Interviewer: We start with an antibody Fv against bacterial holo-[acyl-carrier-protein] synthase.

Target sequence: MILGIGIDLVELNRIKELINERFINRILSLEEQLIYKGITNDKVKLSFVGGRFAAKEAIFKAISKGDGSANYTDFSILNDENGKPYVSSKYIENKTIHITITHTDAYAMSYCVIEQN

Starting design: VH: QVQLVQSGAEVKKPGASVKVSCKASGYTRGVALMHWVRQAPGQGLEWMGRIIYGYNLIKYAPRLQDRVTMTRDTSTSTVYMELSSLRSEDTAVYYCARENVSNFNDDLDSYYWGQGTTVTVSS VL: DVVMTQSPLSLPVTLGQPASISCKSSQSLLSDNGFTLLNWFQQRPGQSPRRLIYKVSNRSSGVPDRFSGSGSGTDFTLKISRVEAEDVGVYYCMQDLEIPFTFGQGTRLEIK

Backbone model:
Amino acid sequence: MILGIGIDLVELNRIKELINERFINRILSLEEQLIYKGITNDKVKLSFVGGRFAAKEAIFKAISKGDGSANYTDFSILNDENGKPYVSSKYIENKTIHITITHTDAYAMSYCVIEQN
Amino acid sequence: QVQLVQSGAEVKKPGASVKVSCKASGYTRGVALMHWVRQAPGQGLEWMGRIIYGYNLIKYAPRLQDRVTMTRDTSTSTVYMELSSLRSEDTAVYYCARENVSNFNDDLDSYYWGQGTTVTVSS
Amino acid sequence: DVVMTQSPLSLPVTLGQPASISCKSSQSLLSDNGFTLLNWFQQRPGQSPRRLIYKVSNRSSGVPDRFSGSGSGTDFTLKISRVEAEDVGVYYCMQDLEIPFTFGQGTRLEIK
Repeated sequence: MILGIGIDLVELNRIKELINERFINRILSLEEQLIYKGITNDKVKLSFVGGRFAAKEAIFKAISKGDGSANYTDFSILNDENGKPYVSSKYIENKTIHITITHTDAYAMSYCVIEQN
Repeated sequence: QVQLVQSGAEVKKPGASVKVSCKASGYTRGVALMHWVRQAPGQGLEWMGRIIYGYNLIKYAPRLQDRVTMTRDTSTSTVYMELSSLRSEDTAVYYCARENVSNFNDDLDSYYWGQGTTVTVSS
Repeated sequence: DVVMTQSPLSLPVTLGQPASISCKSSQSLLSDNGFTLLNWFQQRPGQSPRRLIYKVSNRSSGVPDRFSGSGSGTDFTLKISRVEAEDVGVYYCMQDLEIPFTFGQGTRLEIK
């Protein structure tokens, strides 16, 4: 049973203006920061951050009415061995969060579906 | 759990190259880092580099970066370390190691080592 | 490069007695995220290394509770509360804050 859906579109130029150590620490989980620090290409860094930001916004929209205590860093958007994105978090018990991310040079977008196990 | 199986011992002449493989069995969620570490006879451990496996993000020890190449083959769950322009000082046991990091599941935090691959460089 | 200095380099110990190994780094190992990135590895004779401790004091899975780590900043200690015969080997500290990651010289633990 589908419990919610969410979508978010972000302009990467606006993300670029926001990126600093404090923003990264607020948006990216420790796992995601490990990956981020390994990326050397600035364009790839930007799409990585913008994509994860869009994904987490989509997740929050799909939840619609959380308890208000979840942070961006409570979710990790990682890739499995086939390169498919997945969501890691301890807050979503008995549920599956499906996520997909796409981007251009100018935009990142993510779509989220939450389904009951 | 995860097992790492490395390719067999190699004997090489100075100036040659060697390519060591490390095959992982088993898969865990989280972020997997594959390290290469060597140990010359009677000596300590020297870190050579690592790959963040799922993202193909590679960092080398600066001292070795001109001679070492690390690659992966996701279809076989294998990483490779190639060392070129071999010298007698490169005689060592070469280890691969897999570090798993997870924010939300401490049971996934782990560090496993391969059995080691002896590379002997002699004239 | 971050230099890791261990002492002693040779540590003979009587079975059942405590052992203590010191490791000093040439700079602080505190990361921007508030974690101190200091690890301890054990290498038994003829075997691959095994991680004992990460982030100063966290025991890896399957490591006996007689092993403990402590320290902060640049000064760190590995303790074994009661040395057993299986503890013979070489112990290395290692920092994974800055590339290249670096190990101490090693401490050889022997039963006297």

How does it sit?

Designer: All structures here are modelled, and binding effects are predicted from them, not measured. Numbering runs sequentially along each chain. Antibody residues are marked heavy or light; the rest are the target's.

Heavy V31, heavy L33, heavy I52 and heavy L57 cover a largely helical stretch from E31 to I39. Heavy Y55 hydrogen-bonds to N79, heavy N103 meets L30 and E31, and heavy F104 rests against neighbouring strands. The light chain touches L30.

Interviewer: What happens to binding with heavy R29→V + heavy Y55→F + light F35→V?

Designer: It likely drops sharply. Originally, heavy R29 lies against Y86, heavy Y55 bonds to N79, and light F35 covers L30. Removing the tyrosine hydroxyl and shrinking the other side chains could weaken these contacts, but the variant cannot be placed reliably, and no single swap can be blamed.

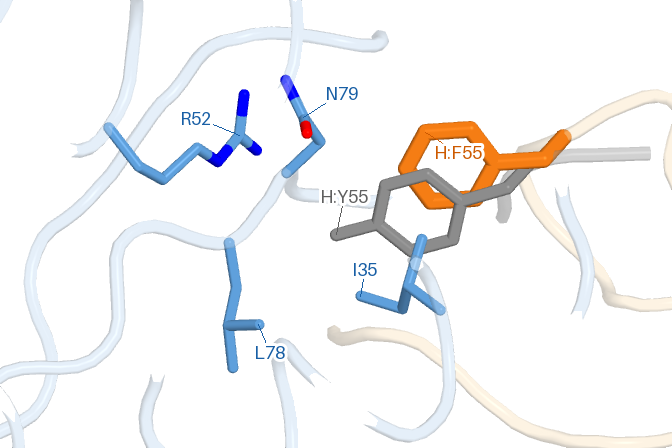
Heavy Y55→F is overlaid on the earlier pose, with the old side chain gray, the new one orange, and target I35, R52, L78 and N79 blue. Each close-up shows one of several predicted models, with close polar atoms joined by dashes; the description keeps to bonds found in a majority of the models.

Interviewer: Is heavy Y27→H + heavy L57→R + light D32→H harmful or helpful?

Designer: Very harmful, by prediction. Beforehand, heavy Y27 touches E81, heavy L57 covers I35, G38 and I39, and light D32 sits near the similarly charged E21. Arginine may suit that nonpolar patch poorly, though there is no dependable pose to confirm it.

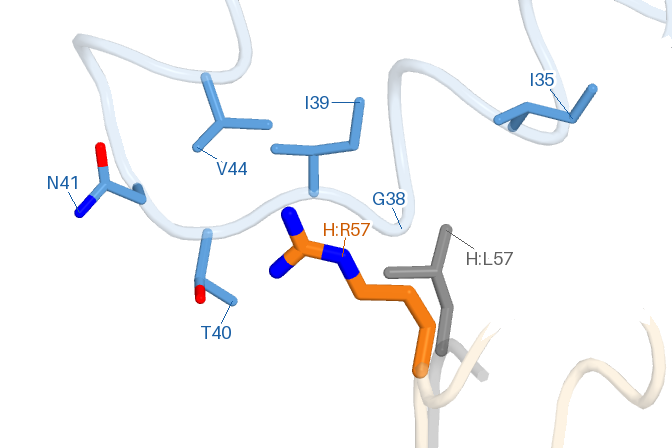
Heavy L57→R is overlaid on the earlier pose near target I35, G38 and I39.

Interviewer: After heavy F104→H, how well does the antibody bind?

Designer: Probably far less well. The phenylalanine lies against D74, F75, S88 and S89. Histidine is smaller and more polar, so it may fill that site poorly, but its placement is uncertain.

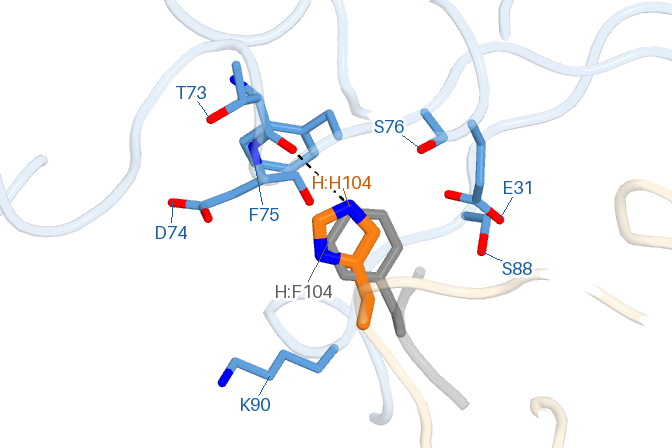
Heavy F104→H is shown with target D74, F75, S76 and S88.

Interviewer: Does heavy I52→Y give better affinity than the best design so far?

Designer: No, much poorer predicted affinity. The isoleucine touches L34, and a bulky aromatic ring may crowd the helix there. No trustworthy pose emerges, so that remains an inference.

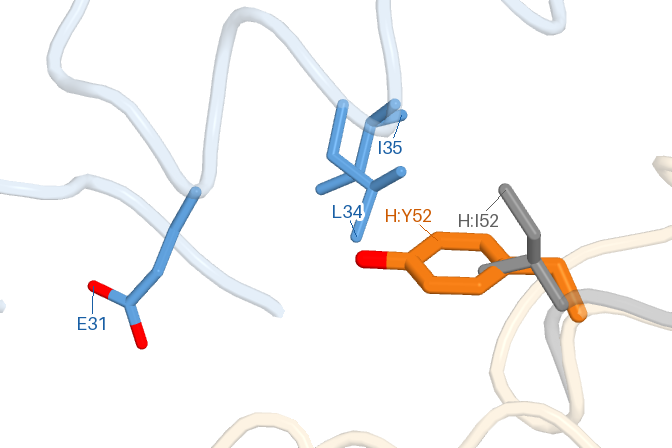
Heavy I52→Y is overlaid on the earlier pose beside target E31, L34 and I35.

Interviewer: What happens with heavy L57→I + heavy N103→L + heavy F104→Y?

Designer: Binding likely goes down, so the starting design stays. Heavy I57 loses I39. Heavy L103 bonds to E31 through its own backbone, but its side chain cannot make asparagine's hydrogen bond. Heavy Y104 touches only S89 and K90, and light F35 comes off L30. Any of these losses could contribute.

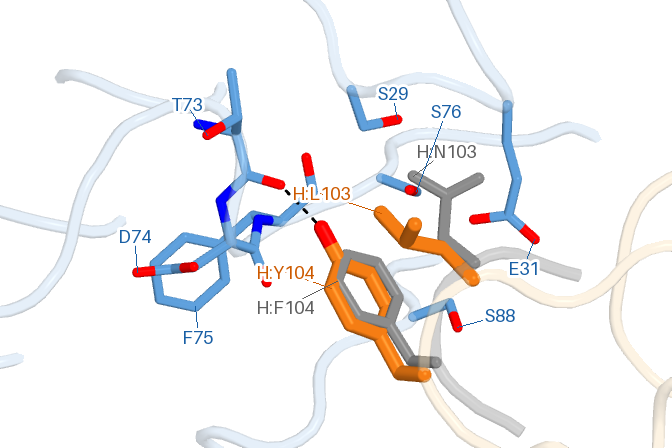
Heavy F104→Y + heavy N103→L are shown with target E31, D74, F75 and S88.

Interviewer: Does heavy N103→E help or harm the complex?

Designer: It is predicted to help greatly, making this the best design so far. Asparagine bonds to the backbone of E31; glutamate reaches the backbones of both L30 and E31 and also bonds to S29. A carboxylate suits the exposed backbone NH groups at the start of a helix, which plausibly outweighs repulsion from E31's side chain.

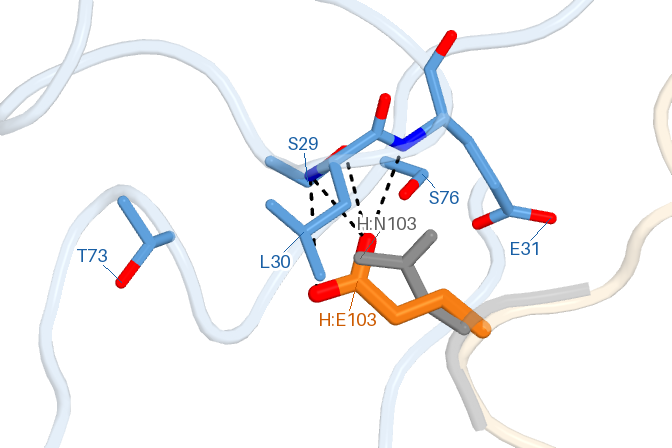
Heavy N103→E is shown with target S29, L30 and E31.

Interviewer: With that glutamate carried forward, how well does heavy F104→H bind?

Designer: Probably less well than before. Histidine gains a hydrogen bond to S76 but gives up F75. Elsewhere, heavy L33 picks up L34 while heavy V31 loses I35. The new bond apparently fails to repay the lost nonpolar contact.

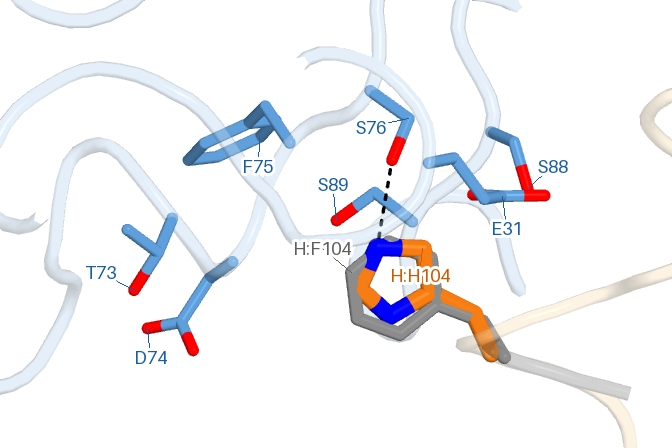
Heavy F104→H is shown with target D74, F75, S76, S88 and S89.

Interviewer: Does heavy L57→I + heavy E103→A + heavy F104→Y improve affinity?

Designer: No, computed affinity is far poorer. Heavy A103 merely touches E31, with all of glutamate's hydrogen bonds gone. Heavy I57 loses I39, heavy V31 loses I35, and heavy Y104 leaves F75 while bonding to the backbone of T73. The missing glutamate is a likely cause, though this trial doesn't isolate it.

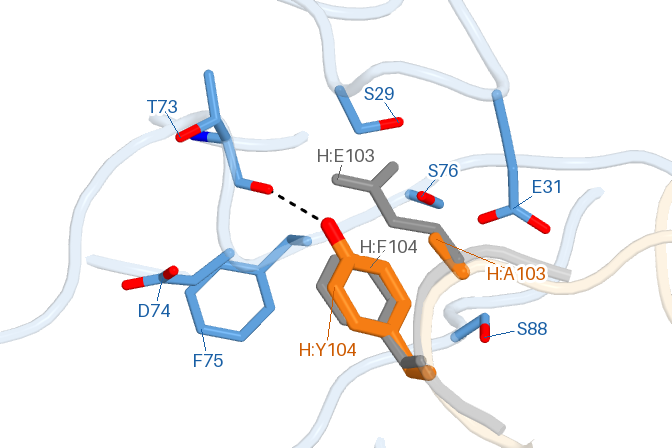
Heavy F104→Y + heavy E103→A are shown with target S29, E31, T73 and F75.

Interviewer: What does heavy L57→N + heavy E103→H + heavy F104→K do to binding?

Designer: It likely falls steeply. The model cannot settle on a pose, but the swaps remove the carboxylate at S29 and put polar or charged groups where hydrophobic ones meet I35 and F75. Each could be costly.

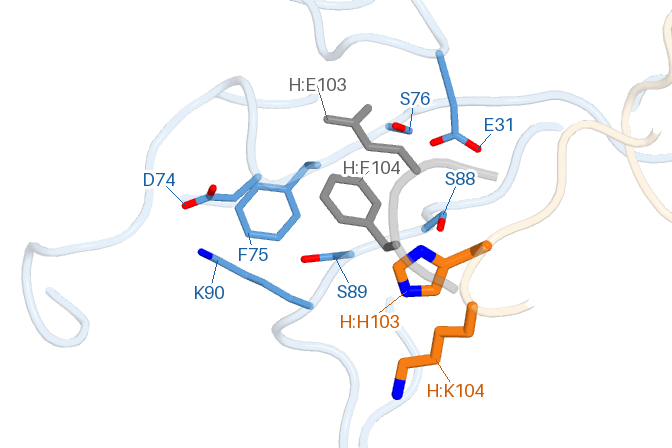
Heavy E103→H + heavy F104→K are overlaid on the earlier pose near target E31, D74, F75 and K90.

Interviewer: Is heavy G54→N + light D32→E + light N33→H helpful or harmful?

Designer: Helpful, the prediction says, and it becomes the best design so far. Where glycine has no lasting contact, heavy N54 bonds to the backbone of N79 and touches D80 and E81. Light E32 remains near E21 but now reaches K37 for a salt bridge. Light H33 keeps L30 and adds hydrogen bonds to Q33 and K37. Longer polar side chains seem to suit these edges, although the credit cannot be divided.

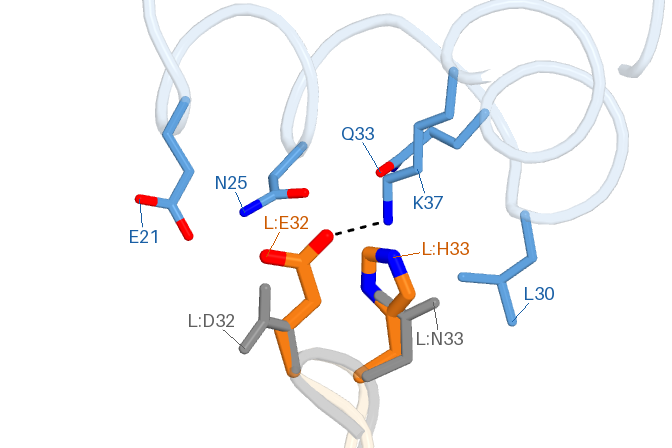
Light N33→H + light D32→E are shown with target E21, L30, Q33 and K37.

Interviewer: Keeping those swaps, how well does it bind after heavy E99→Q?

Designer: Probably about as well as before. Neither residue engages the target steadily, which may be why removing the charge matters little. The swap isn't kept.

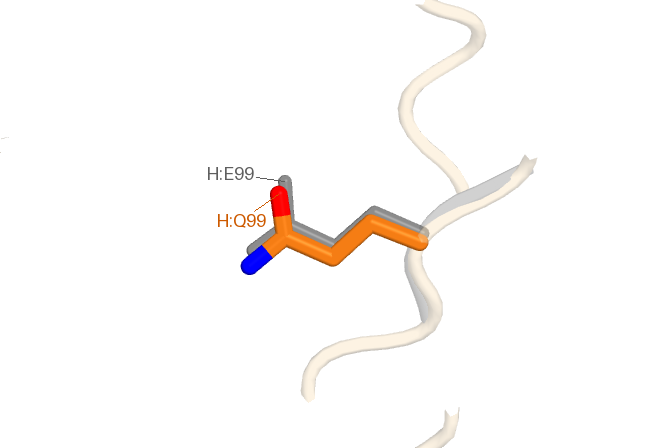
Heavy E99→Q is shown with no target residue close enough to draw.

Interviewer: Does heavy N54→Y give better affinity?

Designer: No, poorer affinity is expected. Tyrosine retains E81 but loses D80 and the bond to N79's backbone. That suggests the compact amide offers something bulk cannot replace.

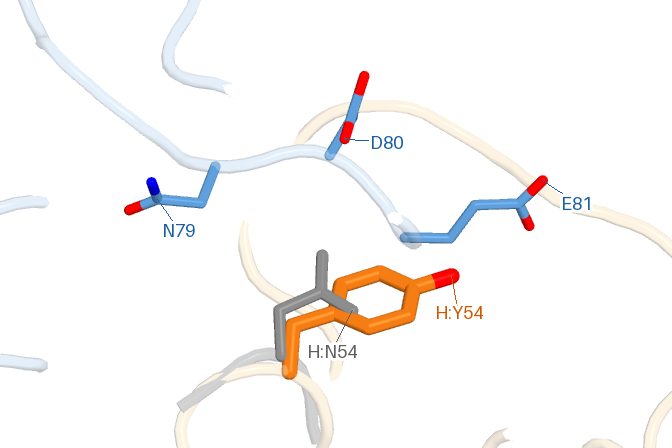
Heavy N54→Y is shown with target N79, D80 and E81.

Interviewer: What happens to binding with heavy D107→E?

Designer: It likely stays put. Neither acid holds a contact with the target. Heavy Y53 newly touches E81, without evident benefit, and the aspartate stays.

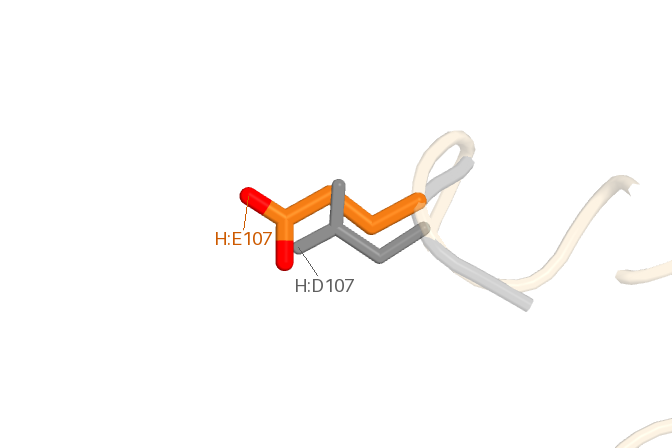
Heavy D107→E is shown with no target residue within drawing range.

Interviewer: Does heavy S102→T + heavy F104→N + light F35→W harm or help?

Designer: It is predicted to do considerable harm. Heavy T102 only grazes E31, as serine does. Heavy N104 bonds to S88 and keeps S89 but abandons D74, F75 and K90. Light W35 scarcely reaches L30, and heavy E103 loses its bond to S29. The interface seems to loosen in several places together.

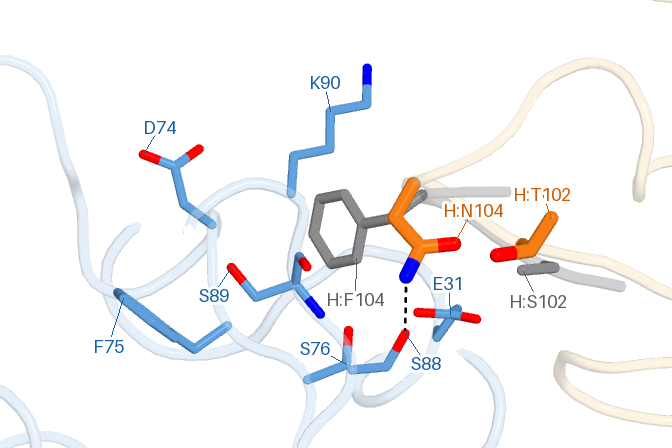
Heavy F104→N + heavy S102→T are shown with target E31, F75, S88 and S89.

Interviewer: How well does it bind after heavy G30→A + heavy E103→N + heavy F104→H?

Designer: Probably less well. Heavy A30 lacks glycine's backbone bond to Y86, heavy N103 loses the bonds to S29 and L30, and heavy H104 retains only S89 and K90. This fits the earlier preferences for glutamate and phenylalanine; alanine's share is unknown.

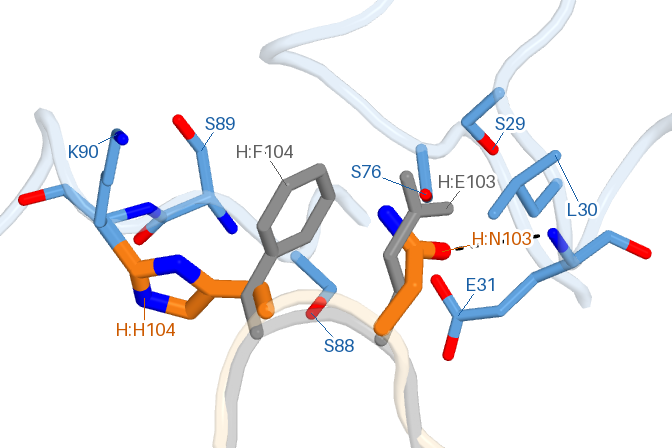
Heavy F104→H + heavy E103→N are shown with target S29, L30, E31, S89 and K90.

Interviewer: Which design is best overall?

Designer: The one carrying heavy G54→N + heavy N103→E + light D32→E + light N33→H. Its modelled interface is confident, and it is predicted to bind far better than the start.

Final design: VH: QVQLVQSGAEVKKPGASVKVSCKASGYTRGVALMHWVRQAPGQGLEWMGRIIYNYNLIKYAPRLQDRVTMTRDTSTSTVYMELSSLRSEDTAVYYCARENVSEFNDDLDSYYWGQGTTVTVSS VL: DVVMTQSPLSLPVTLGQPASISCKSSQSLLSEHGFTLLNWFQQRPGQSPRRLIYKVSNRSSGVPDRFSGSGSGTDFTLKISRVEAEDVGVYYCMQDLEIPFTFGQGTRLEIK

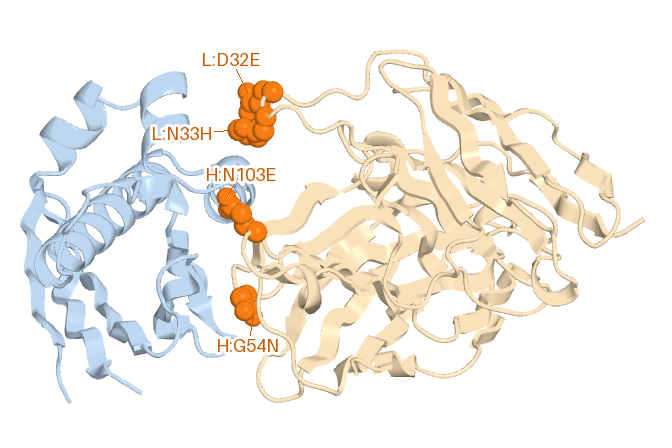
The whole final complex shows the target in pale blue, the antibody in pale orange, and side chains changed from the start as orange spheres.

Interviewer: So what does this target want from a binder?

Designer: The predictions most clearly favor glutamate at heavy 103, accepting hydrogen bonds from S29 and the start of the helix, and phenylalanine at heavy 104, lying against F75. They also favor asparagine at heavy 54 for N79's backbone. Light E32 and light H33 supply polar partners for K37, though their support comes from a combined trial.

With similarly shared evidence, they favor keeping heavy G30 at Y86, heavy Y55 at N79, heavy L57 on the I35 to I39 patch, and light F35 on L30. They disfavor polar replacements at heavy 104, losing the carboxylate at heavy 103, and bulky tyrosine at heavy 52 or heavy 54. Conservative swaps away from the contact surface appear to gain nothing.